Q: The target is a winged helix-turn-helix domain-containing protein from Acinetobacter, with this sequence: MKERQANYAKAAVLNRGIDTLLAIKNTSVATTTEIQIQVMPDLSRRAVQRYLKTLADIGLVYIVGNGDREYRYYLSGKAKQLFGVNA

The starting nanobody is: EVQLVESGGGVVQPGGSLRLSCAASGFTVSSSFLYWYRQAAGIERELIASISINGGTVYVKSVKGRFTISRDNSENTMYLQMNSLRAEDTGLYYCATYRRYRGGPYQSFHWGQGTLVTVSS

Structure prediction before any mutation:
């Protein structure tokens, strides 16, 4: 059942993404630390930051902050559509 | 008002099992990120397990394979099944959720009062 195990691993990765987008949607000030606490409390802040940057690179979130040590993350228009009515 | 009440702690021998409960009110466990933390004497409170809105679970290395976090949406209660308990698992166990403070824009941890687990021979 090697194929089946690989599919569960892929689904778990997708689940993390969904949880992250939900956390950003439901957090008024969604910083790296906020997402770490909520979704990935077992990972380092740096690992969470890299993950969030990857989500930004593929167009699911956008990042606000320039020289700010505490980036803020927001859902892109594309990601907002996944959760129903556009905000 | 968000409230969390832990129960199920006690004294148990090494290798034993306990099931902790966390009764929630003022919010719905099925739509929340939920956590178990523990605090041993002289140590800061540490994460041990979490369960996501979508049911994804996270465990720290020291408990993975021995502890299972779960929830019962009909009872609005979270659980921590602890098997193969060791002396180093002794501590005060807290359940928590991370939610927006009433009337404010910022989120914070909402903690229970803790339930004591003592693992001794």
């Amino acid at each position: 059942m090697k194929e089946r195990q690989a599919n569960y691993a892929k689904a778990a990765v997708l689940n993390r993404g969904i949880d992250t987008l939900l956390a950003i949607k439901n957090t008024s000030v969604a910083t790296t630390t906020e997402i770490q606490i909520q979704v990935m409390p077992d990972l380092s802040r740096r690992a969470v930051q890299r993950y969030l940057k990857t989500l930004a690179d593929i167009g699911l979130v956008y990042i606000v902050g320039n020289g700010d040590r505490e980036y803020r993350y927001y859902l892109s228009g594309k990601a907002k559509q996944l959760f129903g009515v556009n905000a | 008002e968000v409230q969390l009440v832990e129960s199920g702690g006690g004294v148990v021998q090494p290798g034993g099992s306990l099931r902790l409960s966390c009764a929630a009110s003022g919010f719905t466990v099925s739509s929340s990120f939920l956590y178990w933390y523990r605090q041993a004497a002289g140590i800061e409170r540490e994460l041990i397990a979490s369960i996501s809105i979508n049911g994804g679970t996270v465990y720290v290395k020291s408990v993975k394979g021995r502890f299972t976090i779960s929830r019962d949406n009909s009872e609005n209660t979270m659980y921590l099944q602890m098997n193969s308990l060791r002396a180093e698992d002794t501590g005060l166990y807290y359940c928590a959720t991370y939610r927006r403070y009433r009337g404010g824009p910022y989120q914070s941890f909402h903690w229970g009062q803790g339930t004591l687990v003592t693992v001794s021979s």

A: All structures and outcomes here are computed predictions, and none comes from measurement.

Q: With each chain numbered sequentially, can the binder mutation p.Asn54Thr in CDR2 be regarded as beneficial?

A: Yes, the predicted benefit is large, and this variant becomes the incumbent. The starting design has no reliable pose, whereas Thr54 rests against the target's helical Asn15, Ile18 and Asp19, hydrogen-bonding to Asp19 through both backbone and side chain. Threonine's methyl and hydroxyl probably suit this partly greasy, partly polar patch.

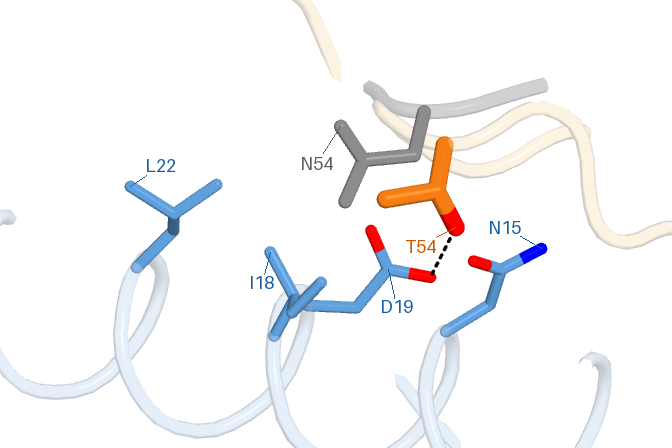
The p.Asn54Thr site, with the old side chain gray, the new one orange, and target Asn15, Ile18, Asp19 and Leu22 blue. Throughout, dashed lines are the polar contacts of just the one model drawn; the text follows the consensus of the predictions, so the two can differ.

Q: Is p.Ser52Asp, also in CDR2, neutral as far as binding goes?

A: No, it is predicted to be highly detrimental. Binder Ser52 hydrogen-bonds to target Asp19, and the variant has no dependable pose. The likely cause is that a hydroxyl donor gives way to a negative charge facing another.

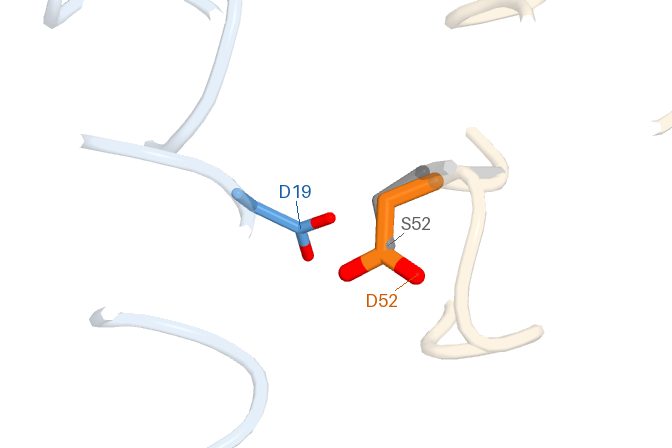
The p.Ser52Asp variant laid onto the earlier pose, beside target Asp19.

Q: Does the CDR3 variant with p.Gln107Gly and p.Phe109Leu bind less well than the incumbent?

A: No, it is predicted to bind about as well, and the incumbent stays. Binder Gln107's hydrogen bonds and packing with target Thr27 give way to a Gly107 backbone bond to target Glu34, while Leu109 keeps phenylalanine's contact with target Ile37. The pose shifts: binder Tyr35 and Tyr98 reach target Ile37 and binder Arg100 bonds to target Ser28, but binder Val58 leaves target Pro41. Gains and losses may cancel.

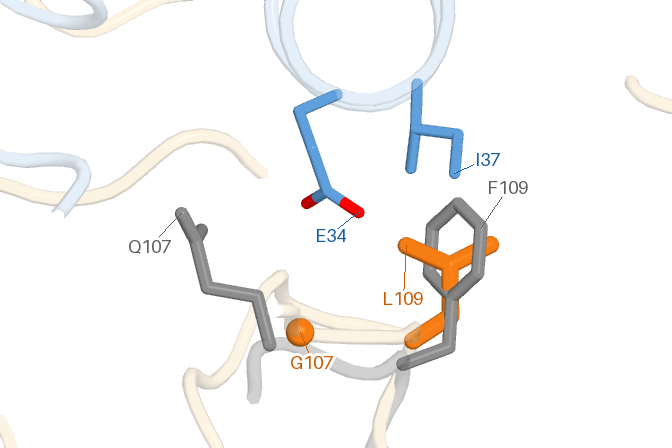
The p.Gln107Gly and p.Phe109Leu sites near target Glu34 and Ile37, with the old binder laid onto the new pose.

Q: Can p.Phe33Arg in CDR1 with p.Pro105Thr in CDR3 be considered beneficial?

A: No, the pair is modelled as strongly detrimental, with no convincing placement on the target. In the incumbent, Phe33 lies against target Asp19, Ala23 and Val39, and Pro105's backbone bonds to target Ser28. A charge may sit poorly by that alanine and valine, but neither mutation is isolated.

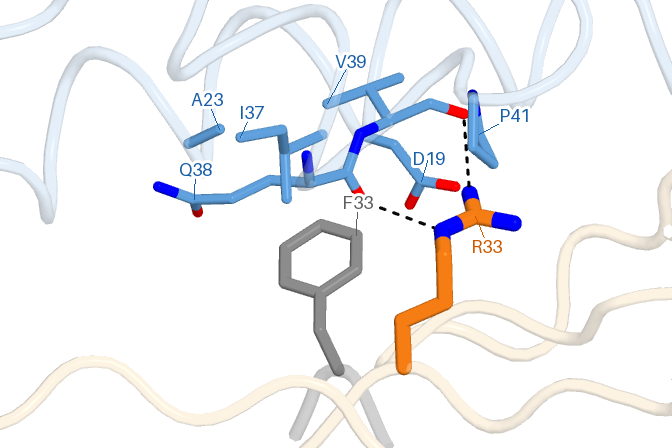
The p.Phe33Arg site among target Asp19, Ala23, Ile37, Gln38, Val39 and Pro41.

Q: Is combining p.Ile53Ser and p.Val58His in CDR2 with p.Tyr98Asn in CDR3 neutral?

A: No, predicted binding is far worse, and the pose becomes uncertain. Binder Ile53 ordinarily meets target Leu22, binder Val58 meets target Pro41 and Asp42, and binder Tyr98 bonds to target Glu34 while leaning on Gln38. Losing nonpolar surface at these positions plausibly hurts, though each mutation's share is unknown.

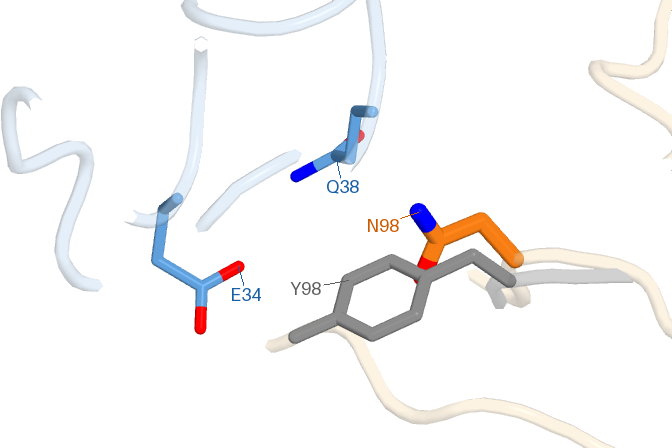
The p.Tyr98Asn site laid onto the earlier pose, with target Glu34 and Gln38.

Q: Does the variant with p.Thr54Asn and p.Gln107Gly bind less well than the incumbent?

A: Yes, far less well in the prediction. No trustworthy pose remains to support binder Thr54's bonds to target Asp19 or binder Gln107's to target Thr27. Asn54 is the likelier cause, since the starting design carries it and likewise lacks a clear pose.

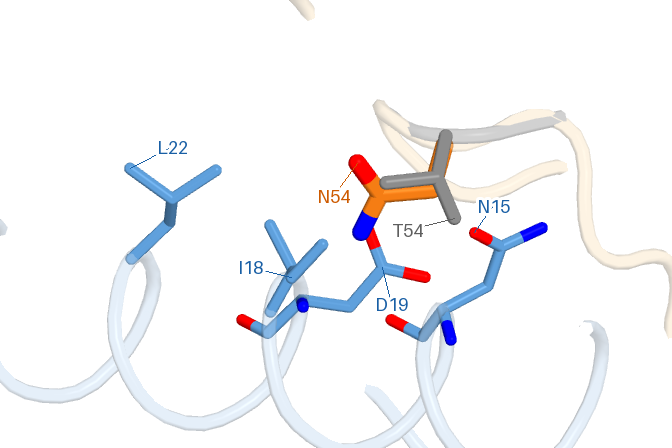
The p.Thr54Asn site laid onto the earlier pose, with target Asn15, Ile18, Asp19 and Leu22.

Q: Can p.Phe33Met, with p.Pro105Arg and p.Tyr106Lys in CDR3, be regarded as beneficial?

A: No, the computed effect is detrimental. Binder Met33 only grazes target Gln38 and Val39, where phenylalanine packs against Asp19, Ala23 and Val39. Neither new CDR3 residue holds a contact, so target Ser28 loses its bond to binder Pro105 and its faint touch from Tyr106. Binder Tyr98 gains target Ile37, but binder Ile53 and Val58 release target Leu22 and Pro41. Reduced packing overall may explain the result.

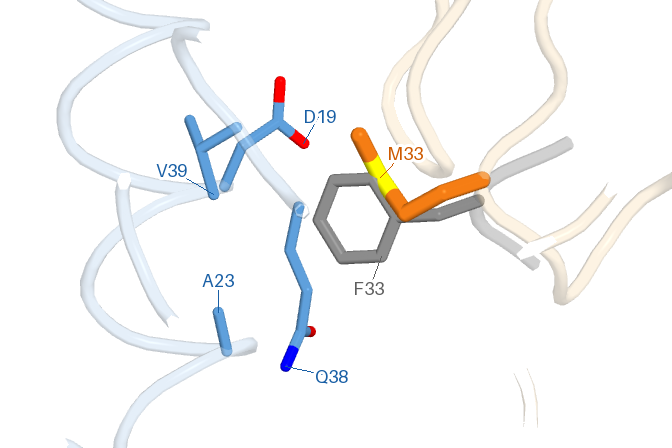
The p.Phe33Met site with target Asp19, Ala23, Gln38 and Val39.

Q: Is p.Thr54Tyr together with p.Tyr98Arg a neutral change?

A: No, it is predicted to be very harmful, leaving no credible pose. A bulky ring may not fit where binder Thr54 meets the target helix. Arginine could in principle pair with target Glu34, binder Tyr98's hydrogen-bond partner, but its own effect cannot be separated.

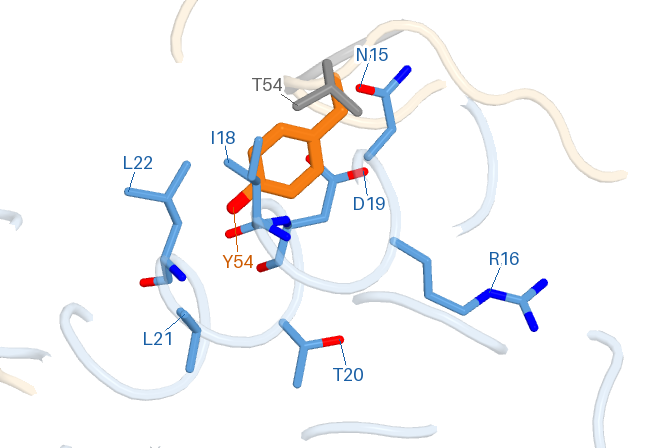
The p.Thr54Tyr site laid onto the earlier pose, with target residues including Asn15, Ile18 and Asp19.

Q: Does the p.Phe33Tyr variant bind less well than the incumbent?

A: Yes, it is expected to bind less well. The ring trades target Asp19, Ala23 and Val39 for Gln38. Binder Tyr35 and Tyr98 gain contacts with target Ile37, and binder Thr54 swaps packing for a hydrogen bond at target Asn15. Packing is also lost between binder Tyr35 and target Gln38, and between binder Ile53 and target Leu22. The added hydroxyl seems to unseat the ring and disturb its neighbours.

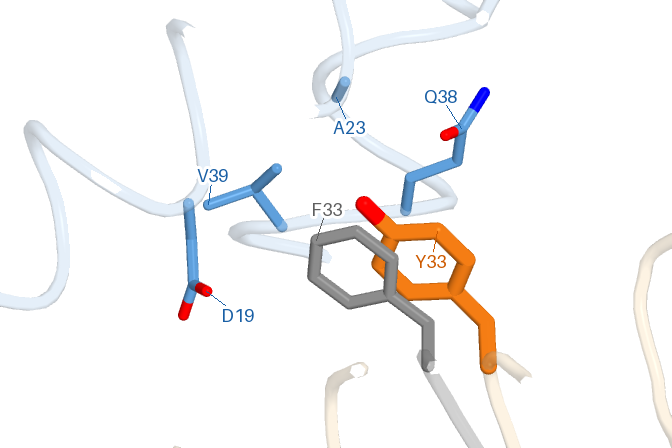
The p.Phe33Tyr site with target Asp19, Ala23, Gln38 and Val39.

Q: Can p.Phe33Tyr be beneficial when paired with p.Val58Ile?

A: No, this too is predicted to be detrimental. Binder Tyr33 now bonds to target Asp19's backbone and touches Gln38 and Val39, but still misses Ala23. Binder Ile58 keeps target Asp42 and loses Pro41, and the surrounding contacts rearrange as with p.Phe33Tyr alone. The extra hydrogen bond apparently does not repay the lost packing.

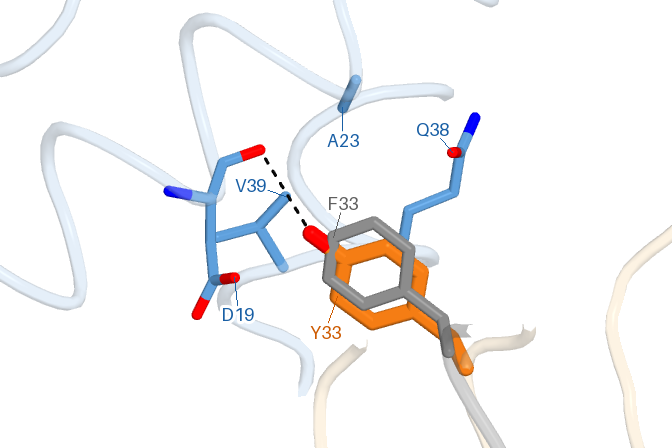
The p.Phe33Tyr site in this variant, with target Asp19, Ala23, Gln38 and Val39.

Q: Is p.Tyr35Trp in CDR1 with p.Phe109Met neutral for binding?

A: No, modelled binding is much worse, with no settled pose. Binder Tyr35 lies against target Gln38 and bonds to its backbone, while binder Phe109 covers target Ile37. Tryptophan's extra bulk and missing hydroxyl could be responsible, although methionine may contribute.

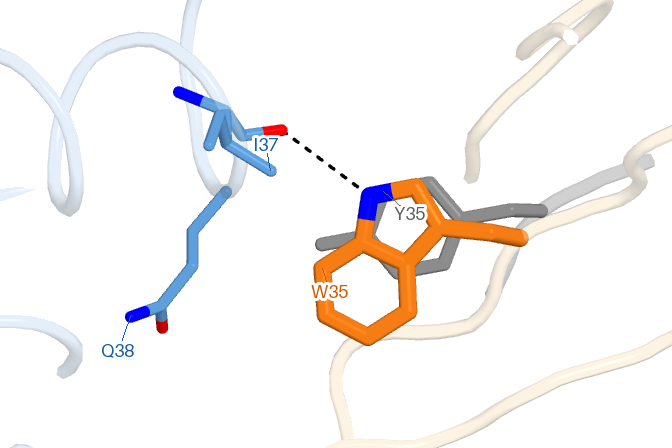
The p.Tyr35Trp site beside target Ile37 and Gln38.

Q: Does the p.Thr54Arg variant bind less well than the incumbent?

A: Yes, predicted binding falls sharply. Threonine's packing and hydrogen bonds give way to an uncertain pose. Although arginine complements target Asp19 in charge, it is probably too long for a position so close to the helix.

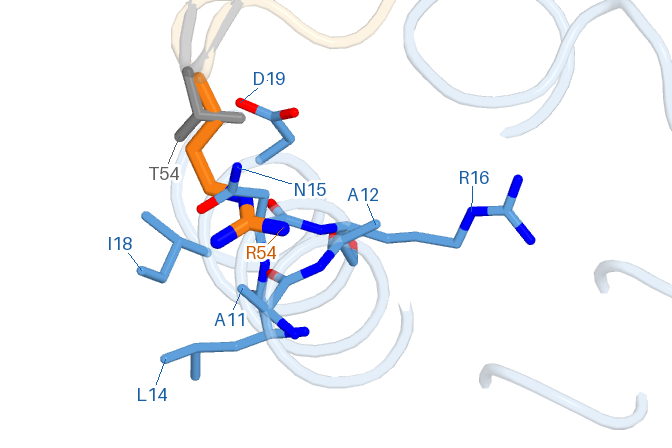
The p.Thr54Arg variant laid onto the earlier pose, with target residues including Asn15, Arg16, Ile18 and Asp19.

Q: Can p.Thr54Ile be regarded as beneficial?

A: No, it is computed to be detrimental, though less so than arginine. Isoleucine retains the packing against target Asn15, Ile18 and Asp19 and the backbone bond to Asp19, losing only the side-chain bond. This suggests that the beta-branched shape it shares with threonine supports the pose, while the hydroxyl adds a useful interaction.

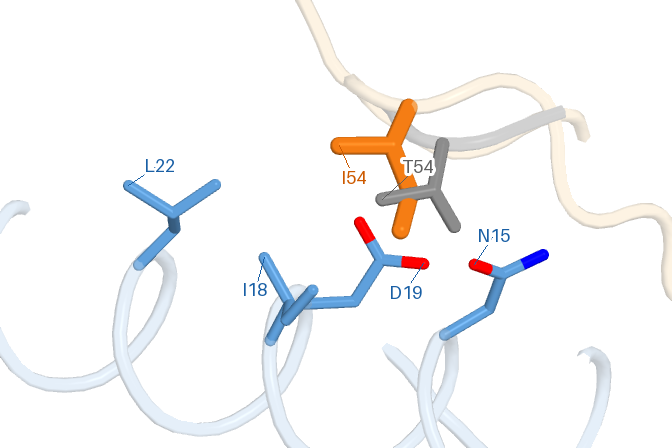
The p.Thr54Ile site with target Asn15, Ile18, Asp19 and Leu22.

Q: Is p.Thr54Asp a neutral change?

A: No, the predicted loss is large, and no reliable pose emerges. Aspartate lacks threonine's beta branch and probably repels target Asp19, to which the hydroxyl bonds in the incumbent.

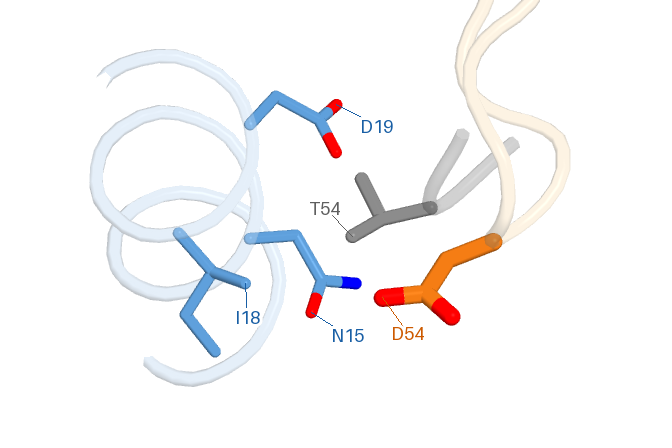
The p.Thr54Asp site with target Asn15, Ile18 and Asp19.

Q: Does the variant with p.Val58Tyr and p.Gln107Gly bind less well than the incumbent?

A: No, it is predicted to bind better, and both mutations join Thr54 in the new incumbent. Binder Tyr58 keeps valine's contacts with target Pro41 and Asp42, while position 107 exchanges target Thr27 for a backbone bond to Glu34. In the shifted pose, the backbones of binder Ser31 and Ile53 bond to target Asn26 and Asp19 respectively, and binder Arg100 meets target Thr27. Aromatic rings often stack well on proline, which may help, but tyrosine's effect is not isolated.

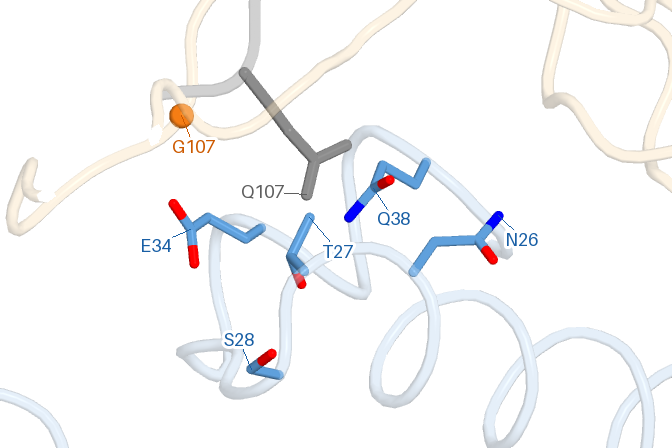
The p.Gln107Gly site with target Asn26, Thr27, Ser28, Glu34 and Gln38.

Q: Can the CDR3 combination of p.Tyr101Ser, p.Gly104Ser and p.Gly107Gln be considered beneficial?

A: Yes, it is modelled as beneficial and becomes the incumbent. Where binder Tyr101 has no lasting contact, Ser101 bonds to target Ser28 and the backbone of Val29, and nestles against Val29 and Glu34. Binder Ser104 just brushes target Glu34 and Ile37, where glycine holds no contact, and the restored Gln107 gives up the bond to Glu34.

The pose shifts too. Binder Tyr98, Gly103 and Pro105 gain target Thr27, Glu34 and Ile37 respectively, while binder Ser31, Phe33 and Tyr98 lose target Asn26, Gln38 and Glu34. A small residue at 101 may let CDR3 settle against the target loop, though the credit belongs to the combination.

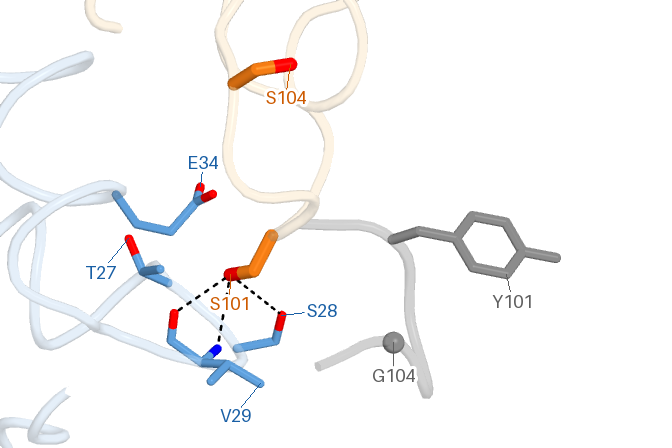
The p.Tyr101Ser and p.Gly104Ser sites near target Thr27, Ser28, Val29 and Glu34, with the old binder laid onto the new pose.

Q: Is p.Ser101Arg with p.Pro105Arg neutral as far as binding goes?

A: No, it is predicted to be detrimental. Neither arginine engages steadily, so binder Ser101's network and Pro105's contact with target Ile37 disappear. Target Glu34 regains binder Tyr98 but loses its bond to binder Gly103. Long, charged side chains seem poorly suited to at least one of these positions.

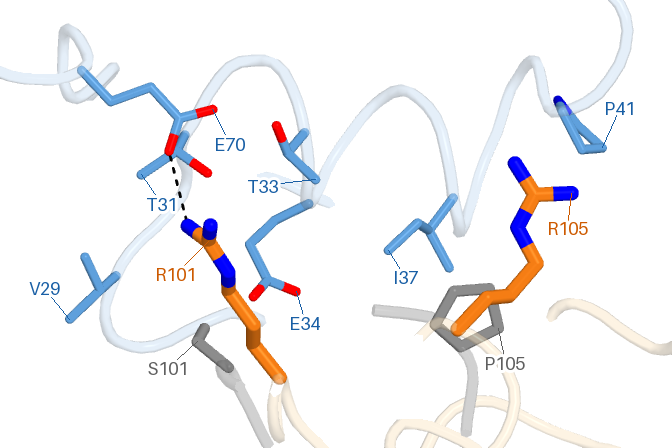
The p.Ser101Arg and p.Pro105Arg sites with target residues including Val29, Glu34 and Ile37.

Q: Which design ranks best overall?

A: The one carrying p.Asn54Thr, p.Val58Tyr, p.Tyr101Ser and p.Gly104Ser. It is predicted to bind far better than the start, with moderate confidence in its interface. Its sequence is: EVQLVESGGGVVQPGGSLRLSCAASGFTVSSSFLYWYRQAAGIERELIASISITGGTYYVKSVKGRFTISRDNSENTMYLQMNSLRAEDTGLYYCATYRRSRGSPYQSFHWGQGTLVTVSS

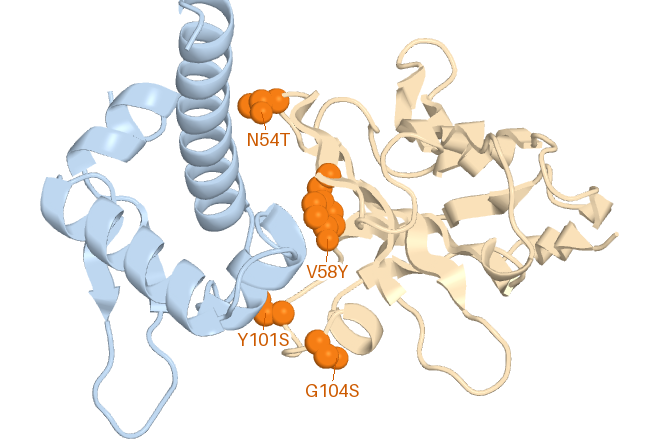
The whole final complex, with the target pale blue, the binder pale orange, and side chains that differ from the start as orange spheres.

Q: What does this target want from a binder?

A: The predictions favor small hydroxyl residues around target Asp19: serine at binder position 52 and, most clearly, threonine at 54. They also prefer phenylalanine at 33, against target Ala23 and Val39, even over tyrosine.

Evidence elsewhere comes from combined mutations and is less certain. It favors binder Ile53 against target Leu22, binder Tyr35 and Tyr98 around target Gln38, and binder Tyr58 over target Pro41 and Asp42. In CDR3, it points to a small hydrogen-bonding residue at 101 beside target Ser28 and Val29, backbone bonds to target Glu34, and nonpolar residues at 105 and 109 against target Ile37.

The predictions argue against aspartate at binder positions 52 or 54, asparagine or bulky residues at 54 and, more tentatively, long positive side chains at 33, 98, 101 and 105.